Side chains at the interface between a nanobody and ferrous iron transport protein A

The target is ferrous iron transport protein A from Neptunomonas, a small protein associated with bacterial iron uptake. The modelled binding site spans several strands and their adjoining loops, one of which presents a proline and a tryptophan side by side.

Target sequence: MTLDSLARGQSRKIVDICGSGDFRQRLATLGILRGQVIQLSAVSPWGNPKVYQLGRQKICLRNEEAVCIQVADND

Starting nanobody sequence: QLQLVESGGGLVQAGGSLRLSCTASGSTDEMGWFRQGPGKEREFVAVITRYGGRAYYADSVKGRFTISRDNAKNTLYLQMNSLKSEDTAVYYCAALEITPFSLEDVWGKGTRVTVSS

A model of the two together, with the target as the first chain:
């Protein structure tokens, strides 16, 4: 599933990151890498952007960015 | 402290037009409009990005309402045409402050729009 589909409070493991090399490099600089556990933390009033939690830090992403991040389908 | 002040609400006949304004005390990233009708929950109306001019609308207002902004004046507009009684509500301006790590939403106090038959 894509990261932008994550429900509030759900945590999932990042399994792949797509997009341009510049985009992936920016995500890597922010600590967004395969194997990291990411959780939805906050949502803007109109659903975009959203804030995600990785460990102790938070990262604000647009839905257009989050759709490029694949997470594991855990129930 | 960012503040938002709405204006332009009033009484208008069905089929009429009205233009709402929202002046922000400083620059903002995204701005939008919500509304709350009598006995209803607050609902999304429209949102516009800071640059590039992308706008998104609720289905109930598409084709009738136009959102725009003037960044030099820190002002958001909502042009409302072909008004219906169902558009009667308090209209709220909202703005986002966005960083790479957070978001914070700010709301105005609202301006009342009443559409008469």
């Amino acid at each position: 599933m894509t990261l932008d589909s994550l429900a509030r409070g759900q945590s999932r493991k990042i399994v792949d990151i797509c997009g341009s090399g510049d985009f992936r490099q920016r995500l890597a600089t922010l600590g967004i890498l395969r194997g990291q556990v990411i959780q939805l933390s906050a949502v803007s009033p109109w659903g975009n952007p959203k804030v995600y939690q990785l460990g102790r830090q938070k990262i604000c992403l647009r839905n257009e960015e989050a759709v490029c991040i694949q997470v594991a389908d855990n129930d | 402290q960012l503040q938002l002040v709405e204006s332009g609400g009033g009484l208008v006949q069905a089929g009429g037009s009205l233009r709402l304004s929202c002046t922000a005390s400083g620059s903002t990233d995204e701005m939008g409009w919500f509304r709350q009708g009598p006995g209803k929950e607050r609902e999304f109306v429209a949102v516009i990005t800071r640059y590039g001019g992308r706008a998104y609308y609720a289905d109930s207002v598409k084709g009738r309402f136009t959102i725009s902004r003037d960044n030099a004046k820190n002002t958001l507009y909502l042009q409302m045409n072909s008004l219906k009684s169902e558009d009667t509500a308090v209209y709220y301006c909202a703005a986002l402050e966005i960083t790479p790590f957070s978001l914070e939403d700010v709301w105005g106090k609202g301006t009342r729009v009443t559409v008469s038959s």

Residues are numbered sequentially along each chain, without an antibody numbering scheme. Every structure and every effect on binding here is a computational prediction, and none has been measured.

In the starting model, binder residues E30, F34, F44, V47 and L96 surround target W46, while F34, L96, D105 and W107 meet target P45. The nanobody's third hypervariable loop, CDR3, extends along the neighbouring strands. Each round compares one substitution with the working design, the best variant so far.

Round 1 tests P100V, whose predicted affinity trails far behind that of the working design. Binder P100, in CDR3, forms a backbone hydrogen bond with the backbone of target C60, whereas the valine variant cannot be placed reliably on the target. Proline restricts backbone rotation, so it may hold the loop in the shape this bond requires.

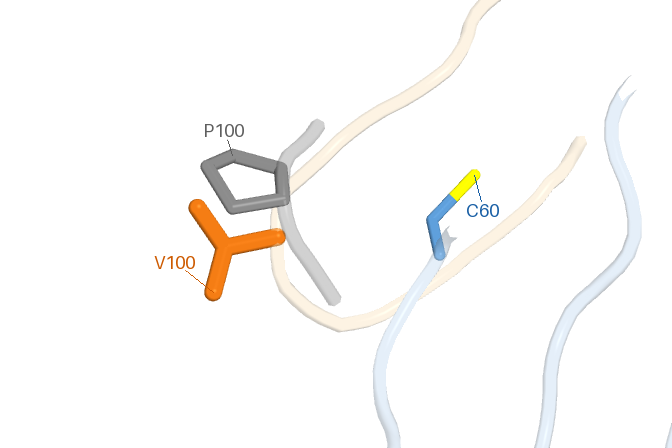
P100V is laid onto the earlier pose, with the old side chain gray, the new one orange and target C60 blue. Only one of the repeated predictions is pictured each time, with dashes for its possible hydrogen bonds; the text follows the consensus of the predictions, so the two can differ.

Round 2, V47W, reads as a large loss in predicted affinity. Binder V47 lies against target W46, and with tryptophan in its place the binding orientation becomes uncertain. A bulky indole probably takes up space that the target's own ring needs.

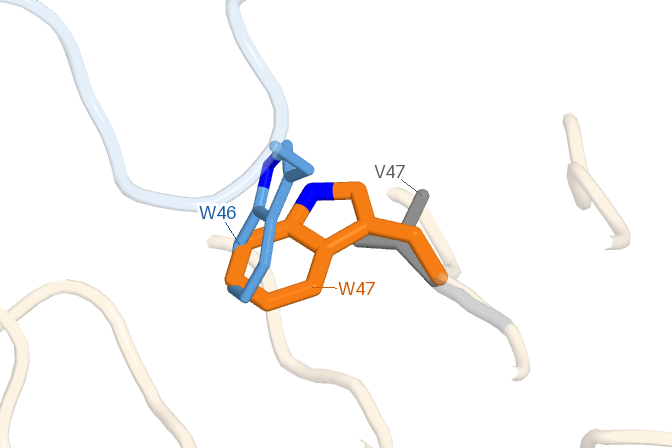
V47W is laid onto the earlier pose beside target W46.

In round 3, L103R leaves predicted affinity greatly diminished. Binder L103, in CDR3, rests against target S44, P49, K50 and V51, but the arginine variant yields no dependable complex. Burying a positive charge beside a proline, a valine and a lysine is likely to be costly.

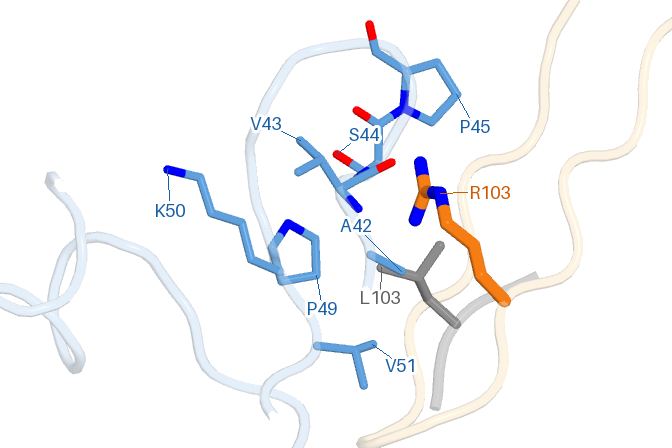
L103R is laid onto the earlier pose near target S44, P49, K50 and V51.

If V47L is made, as in round 4, the working design is expected to remain the better binder. Valine's contact with target W46 gives way to an unsettled model. Leucine is also hydrophobic, but longer and differently branched. Its penalty is smaller than tryptophan's, which suggests a space that tolerates extra bulk poorly.

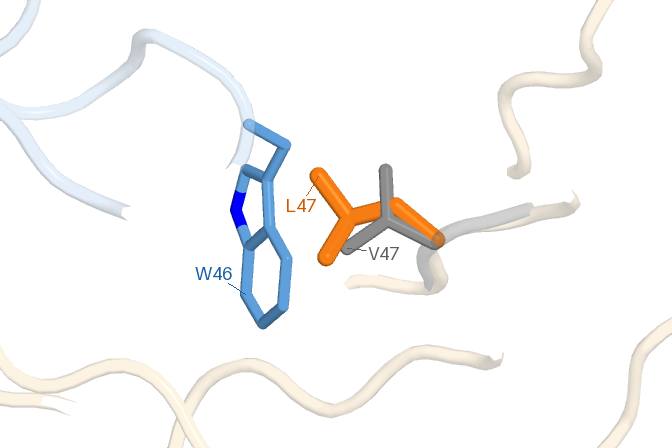
V47L is overlaid on the earlier pose next to target W46.

Round 5 sets L96Y against the working design, and the predicted advantage goes to the working design. Binder L96, early in CDR3, contacts target S44, P45 and W46. The tyrosine variant has no trustworthy placement, perhaps because its rigid ring cannot fit so close to the target loop.

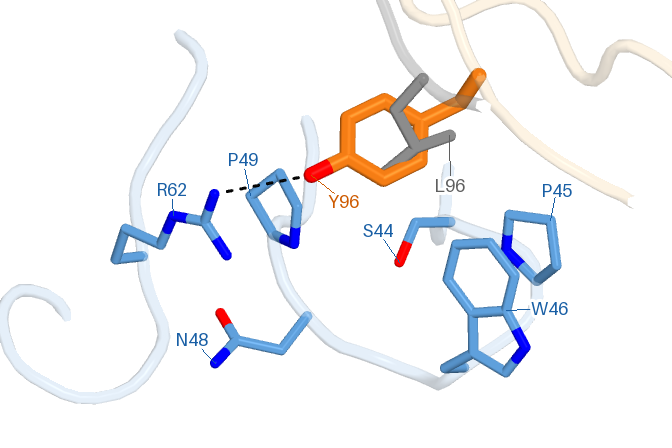
L96Y is shown with target S44, P45, W46 and nearby residues.

In round 6, the computed affinity conferred by M31W falls far short of the working design's. Binder M31, at the end of CDR1, only grazes target W46, yet the variant loses a well-defined binding mode. So slight a contact does not explain the result, although the larger residue might disturb the nanobody's own packing.

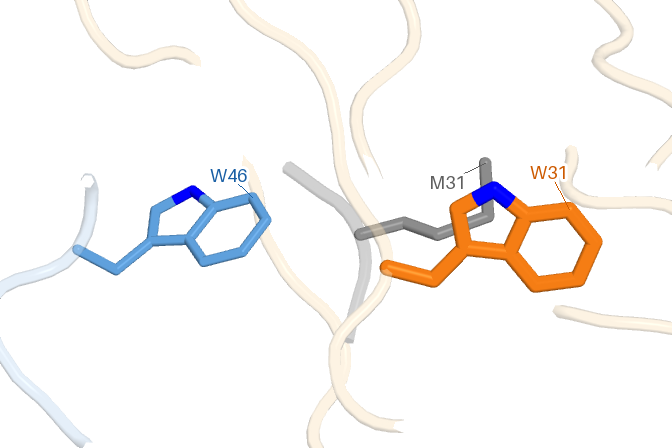
M31W is shown beside target W46.

Round 7, L96A, probably makes no real difference to predicted affinity, and leucine stays. Alanine keeps the contact with target W46 but gives up S44 and P45, and binder L103 loses its contact with target P49. Taken with L96Y, this suggests that position 96 accepts shrinking more readily than enlargement.

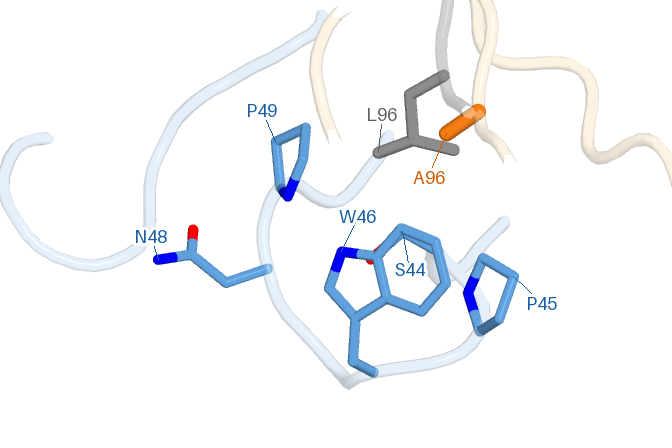
L96A is shown with target S44, P45, W46, N48 and P49.

With G32W in round 8, modelled affinity is sharply reduced. Binder G32 lies at the fringe of target W46, and the variant has no clear docking arrangement. Glycine may contribute by having no side chain, leaving a hollow for the target ring that a binder tryptophan would fill.

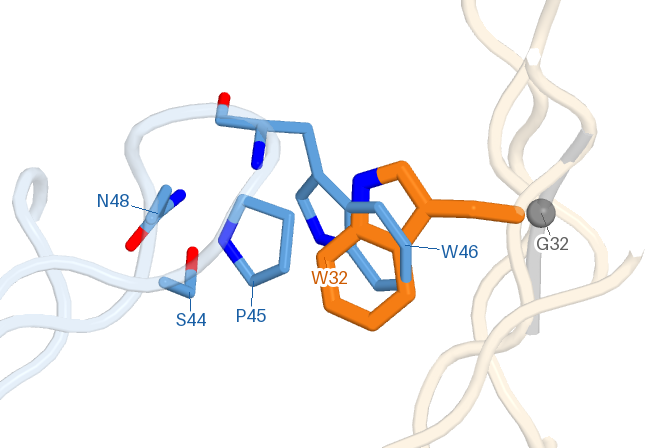
G32W is laid onto the earlier pose with target S44, P45, W46 and N48.

If A94G goes ahead in round 9, the working design is predicted to be much the better binder. Binder A94, at the base of CDR3, makes only marginal contact with target W46, and the glycine variant cannot be positioned with confidence. Removing the methyl group may loosen the base of the loop or leave a gap near the ring.

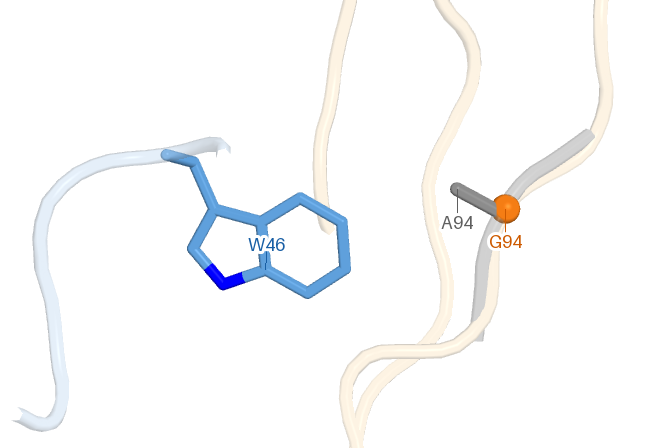
A94G is overlaid on the earlier pose beside target W46.

Round 10 compares G32P with the working design, which holds the advantage in predicted binding. The glancing contact with target W46 again gives way to an uncertain complex, though the loss is smaller than with G32W. Proline adds bulk and removes a backbone hydrogen bond donor, and both results fit a need for glycine's small size.

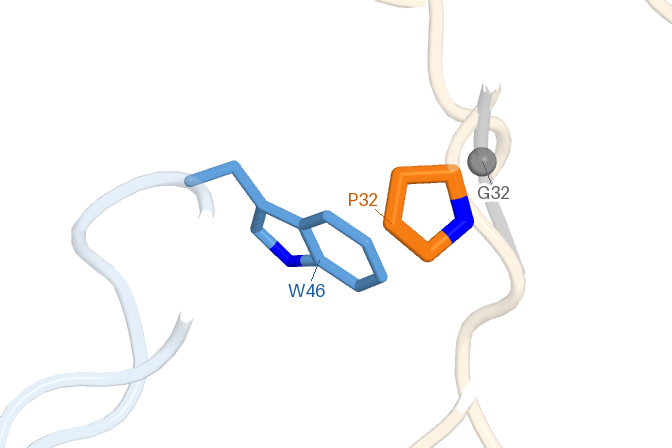
G32P is laid onto the earlier pose next to target W46.

In round 11, the predicted affinity conferred by E30D far exceeds that of the working design. Binder E30, in CDR1, contacts and hydrogen bonds to target W46 and forms a salt bridge with target R62. Aspartate keeps the packing and the salt bridge, although this model lacks the hydrogen bond. Elsewhere, binder A94 now settles against target W46, and binder L103 reaches target C60. An acid shorter by one methylene may let the surfaces sit closer while preserving the charge pair. E30D is carried forward.

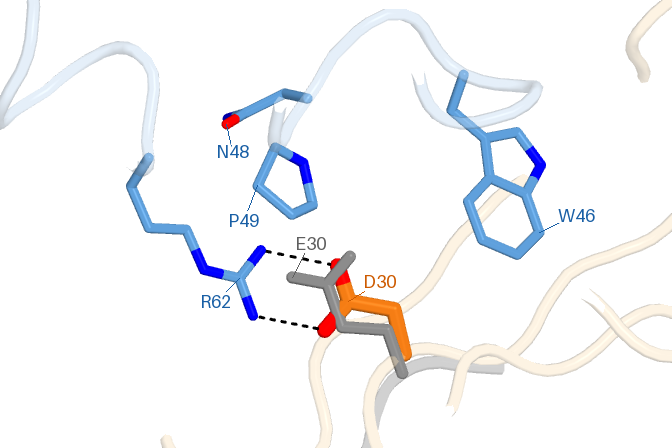
E30D is shown with target W46, N48, P49 and R62.

Round 12, L103Y, reads as a gain in predicted affinity. Leucine contacts target S44, P49, K50, V51 and C60. Tyrosine instead covers A42, V43, S44 and V51 and hydrogen bonds to the backbone of V43, while binder L96 loses touch with target S44. Unlike arginine, tyrosine offers an uncharged ring with a polar tip, which plausibly suits a strand bearing small nonpolar side chains and an accessible backbone. L103Y joins the working design.

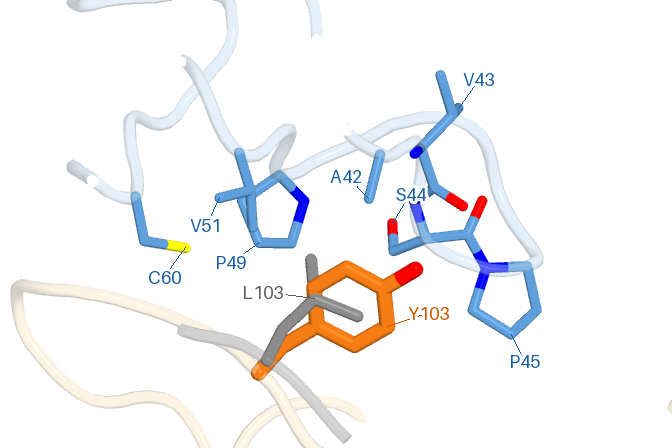
L103Y is shown with target A42, V43, S44, V51 and their neighbours.

After F101Y in round 13, predicted affinity is essentially retained. In the working design, binder F101 of CDR3 leans on target L30, whereas tyrosine only brushes L30, V51 and the stretch from Q57 to C60. The added hydroxyl appears to find no useful partner, and phenylalanine stays.

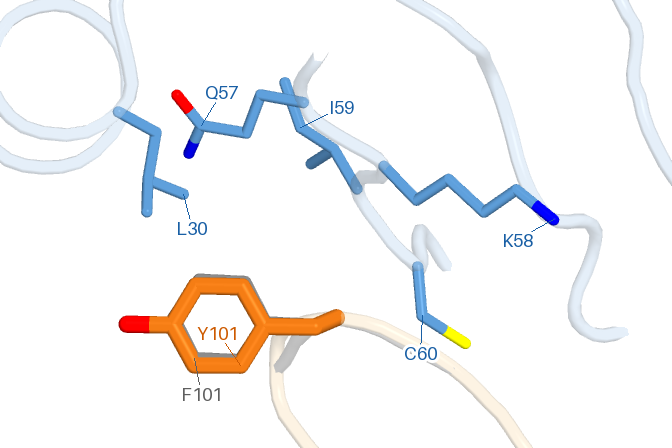
F101Y is shown with target L30 and Q57 through C60.

If F101Q is made in round 14, the variant is expected roughly to match the working design as a binder. Glutamine gives up the contact with target L30 and skims V51, K58, I59 and C60. An aromatic ring therefore seems dispensable here, but the substitution is not adopted.

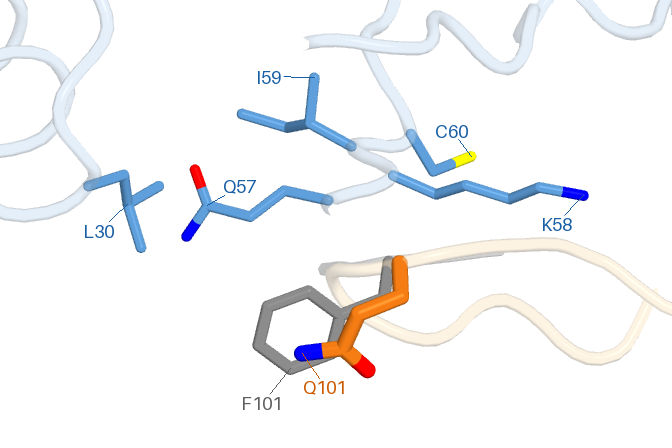
F101Q is shown with target L30 and Q57 through C60.

Round 15 weighs I98Y against the working design, and predicted binding strongly favours the working design. Binder I98, in CDR3, sits against target P49. Tyrosine keeps that contact and adds a hydrogen bond to target R62, so the contacts alone do not explain the loss. The ring might interfere with the pairing of R62 and binder D30. An extra hydrogen bond need not improve an interface.

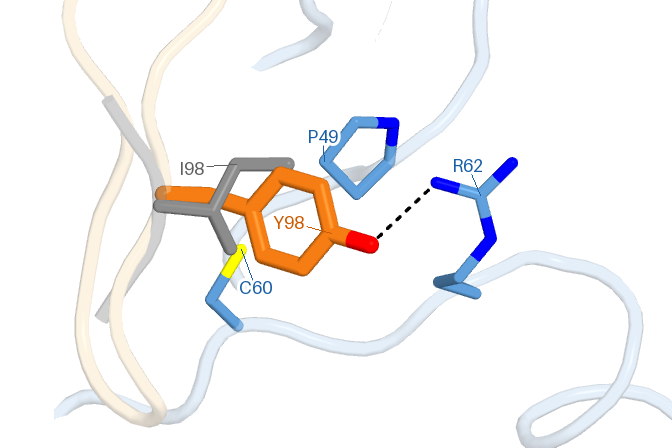
I98Y is shown with target P49, C60 and R62.

In round 16, the computed affinity conferred by R54K about equals that of the working design. Binder R54, in CDR2, lightly touches target E64. Lysine makes no persistent target contact, though binder F101 gains one with target K58. The position appears peripheral, and arginine is kept.

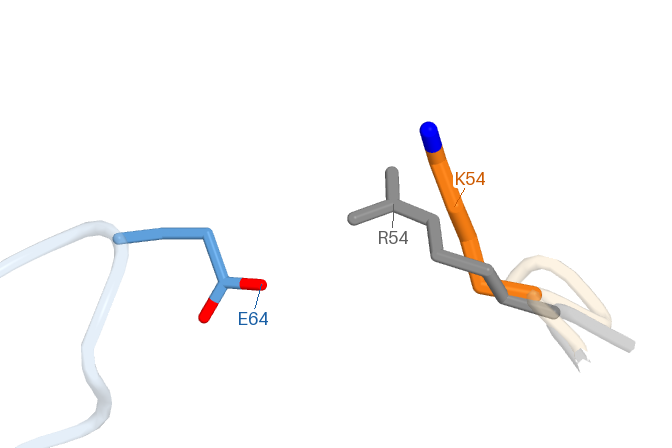
R54K is shown with target E64.

Round 17, A94M, is a probable gain in predicted affinity. Alanine rests against target W46, yet methionine only grazes it. Meanwhile, binder Y56 gains contact with W46 and binder L96 loses it. The benefit may therefore be indirect, with the longer side chain rearranging the pocket around the ring. Such a supporting role would also fit the loss with glycine. A94M is carried forward.

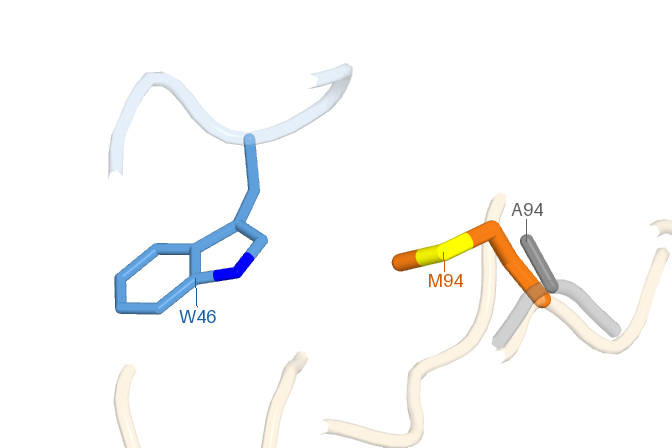
A94M is shown beside target W46.

Round 18 returns to F101Y, now with M94 present, and predicted affinity is about unchanged. This time phenylalanine lies loosely near target L30, V51, K58, I59 and C60, while tyrosine sits firmly against L30. The pattern is the reverse of round 13 with the same outcome, suggesting that the L30 contact matters little. Phenylalanine remains.

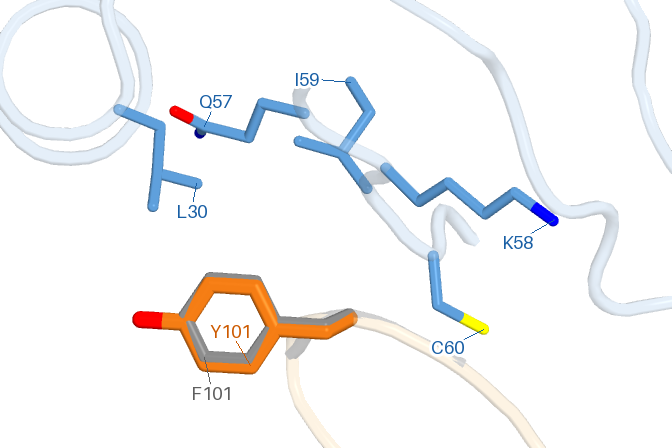
F101Y is shown near target L30, Q57, K58, I59 and C60.

If Y103S goes ahead in round 19, the working design is predicted to bind far better than the variant. Tyrosine covers target A42, V43, S44 and V51 and bonds to the V43 backbone, whereas the serine variant finds no reliable placement. Serine keeps a hydroxyl but presumably lacks both the reach to deliver it and the surface to cover the strand. Tyrosine is kept.

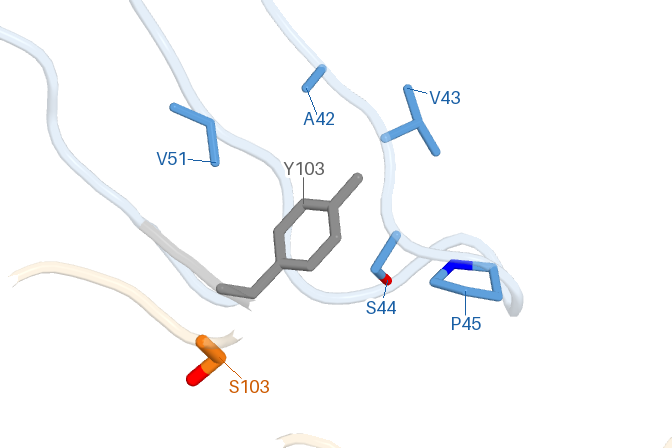
Y103S is laid onto the earlier pose with target A42 through P45 and V51.

The best design of the series is E30D+A94M+L103Y. It is predicted to bind far better than the start, and its interface is modelled with confidence.

Final nanobody sequence: QLQLVESGGGLVQAGGSLRLSCTASGSTDDMGWFRQGPGKEREFVAVITRYGGRAYYADSVKGRFTISRDNAKNTLYLQMNSLKSEDTAVYYCMALEITPFSYEDVWGKGTRVTVSS

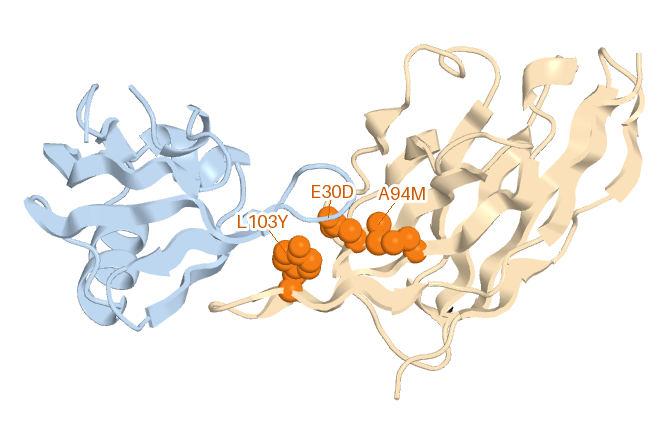
The whole final complex is shown with the target pale blue, the binder pale orange and the side chains that differ from the start as orange spheres.

The predictions favour a binder that encloses the target's P45 and W46 in a closely fitted, largely aromatic pocket. Binder F34, F44, V47 and Y56 meet W46, while F34, L96, D105 and W107 meet P45. Binder position 30 does best with a short acid, aspartate, which pairs with target R62 and, in the final model, also hydrogen bonds to W46. Methionine is preferred at binder position 94, apparently as support for the pocket. Along CDR3, the models favour isoleucine at 98 against target P49, proline at 100 for the backbone bond to target C60, and tyrosine at 103 to cover target A42 through S44 and reach the V43 backbone.

The same predictions argue against extra bulk at binder positions 31, 32, 47, 96 and 98, glycine at 94, valine at 100, and arginine or serine at 103. Binder positions 54 and 101 tolerate the substitutions tried, as 96 tolerates alanine, without a predicted gain.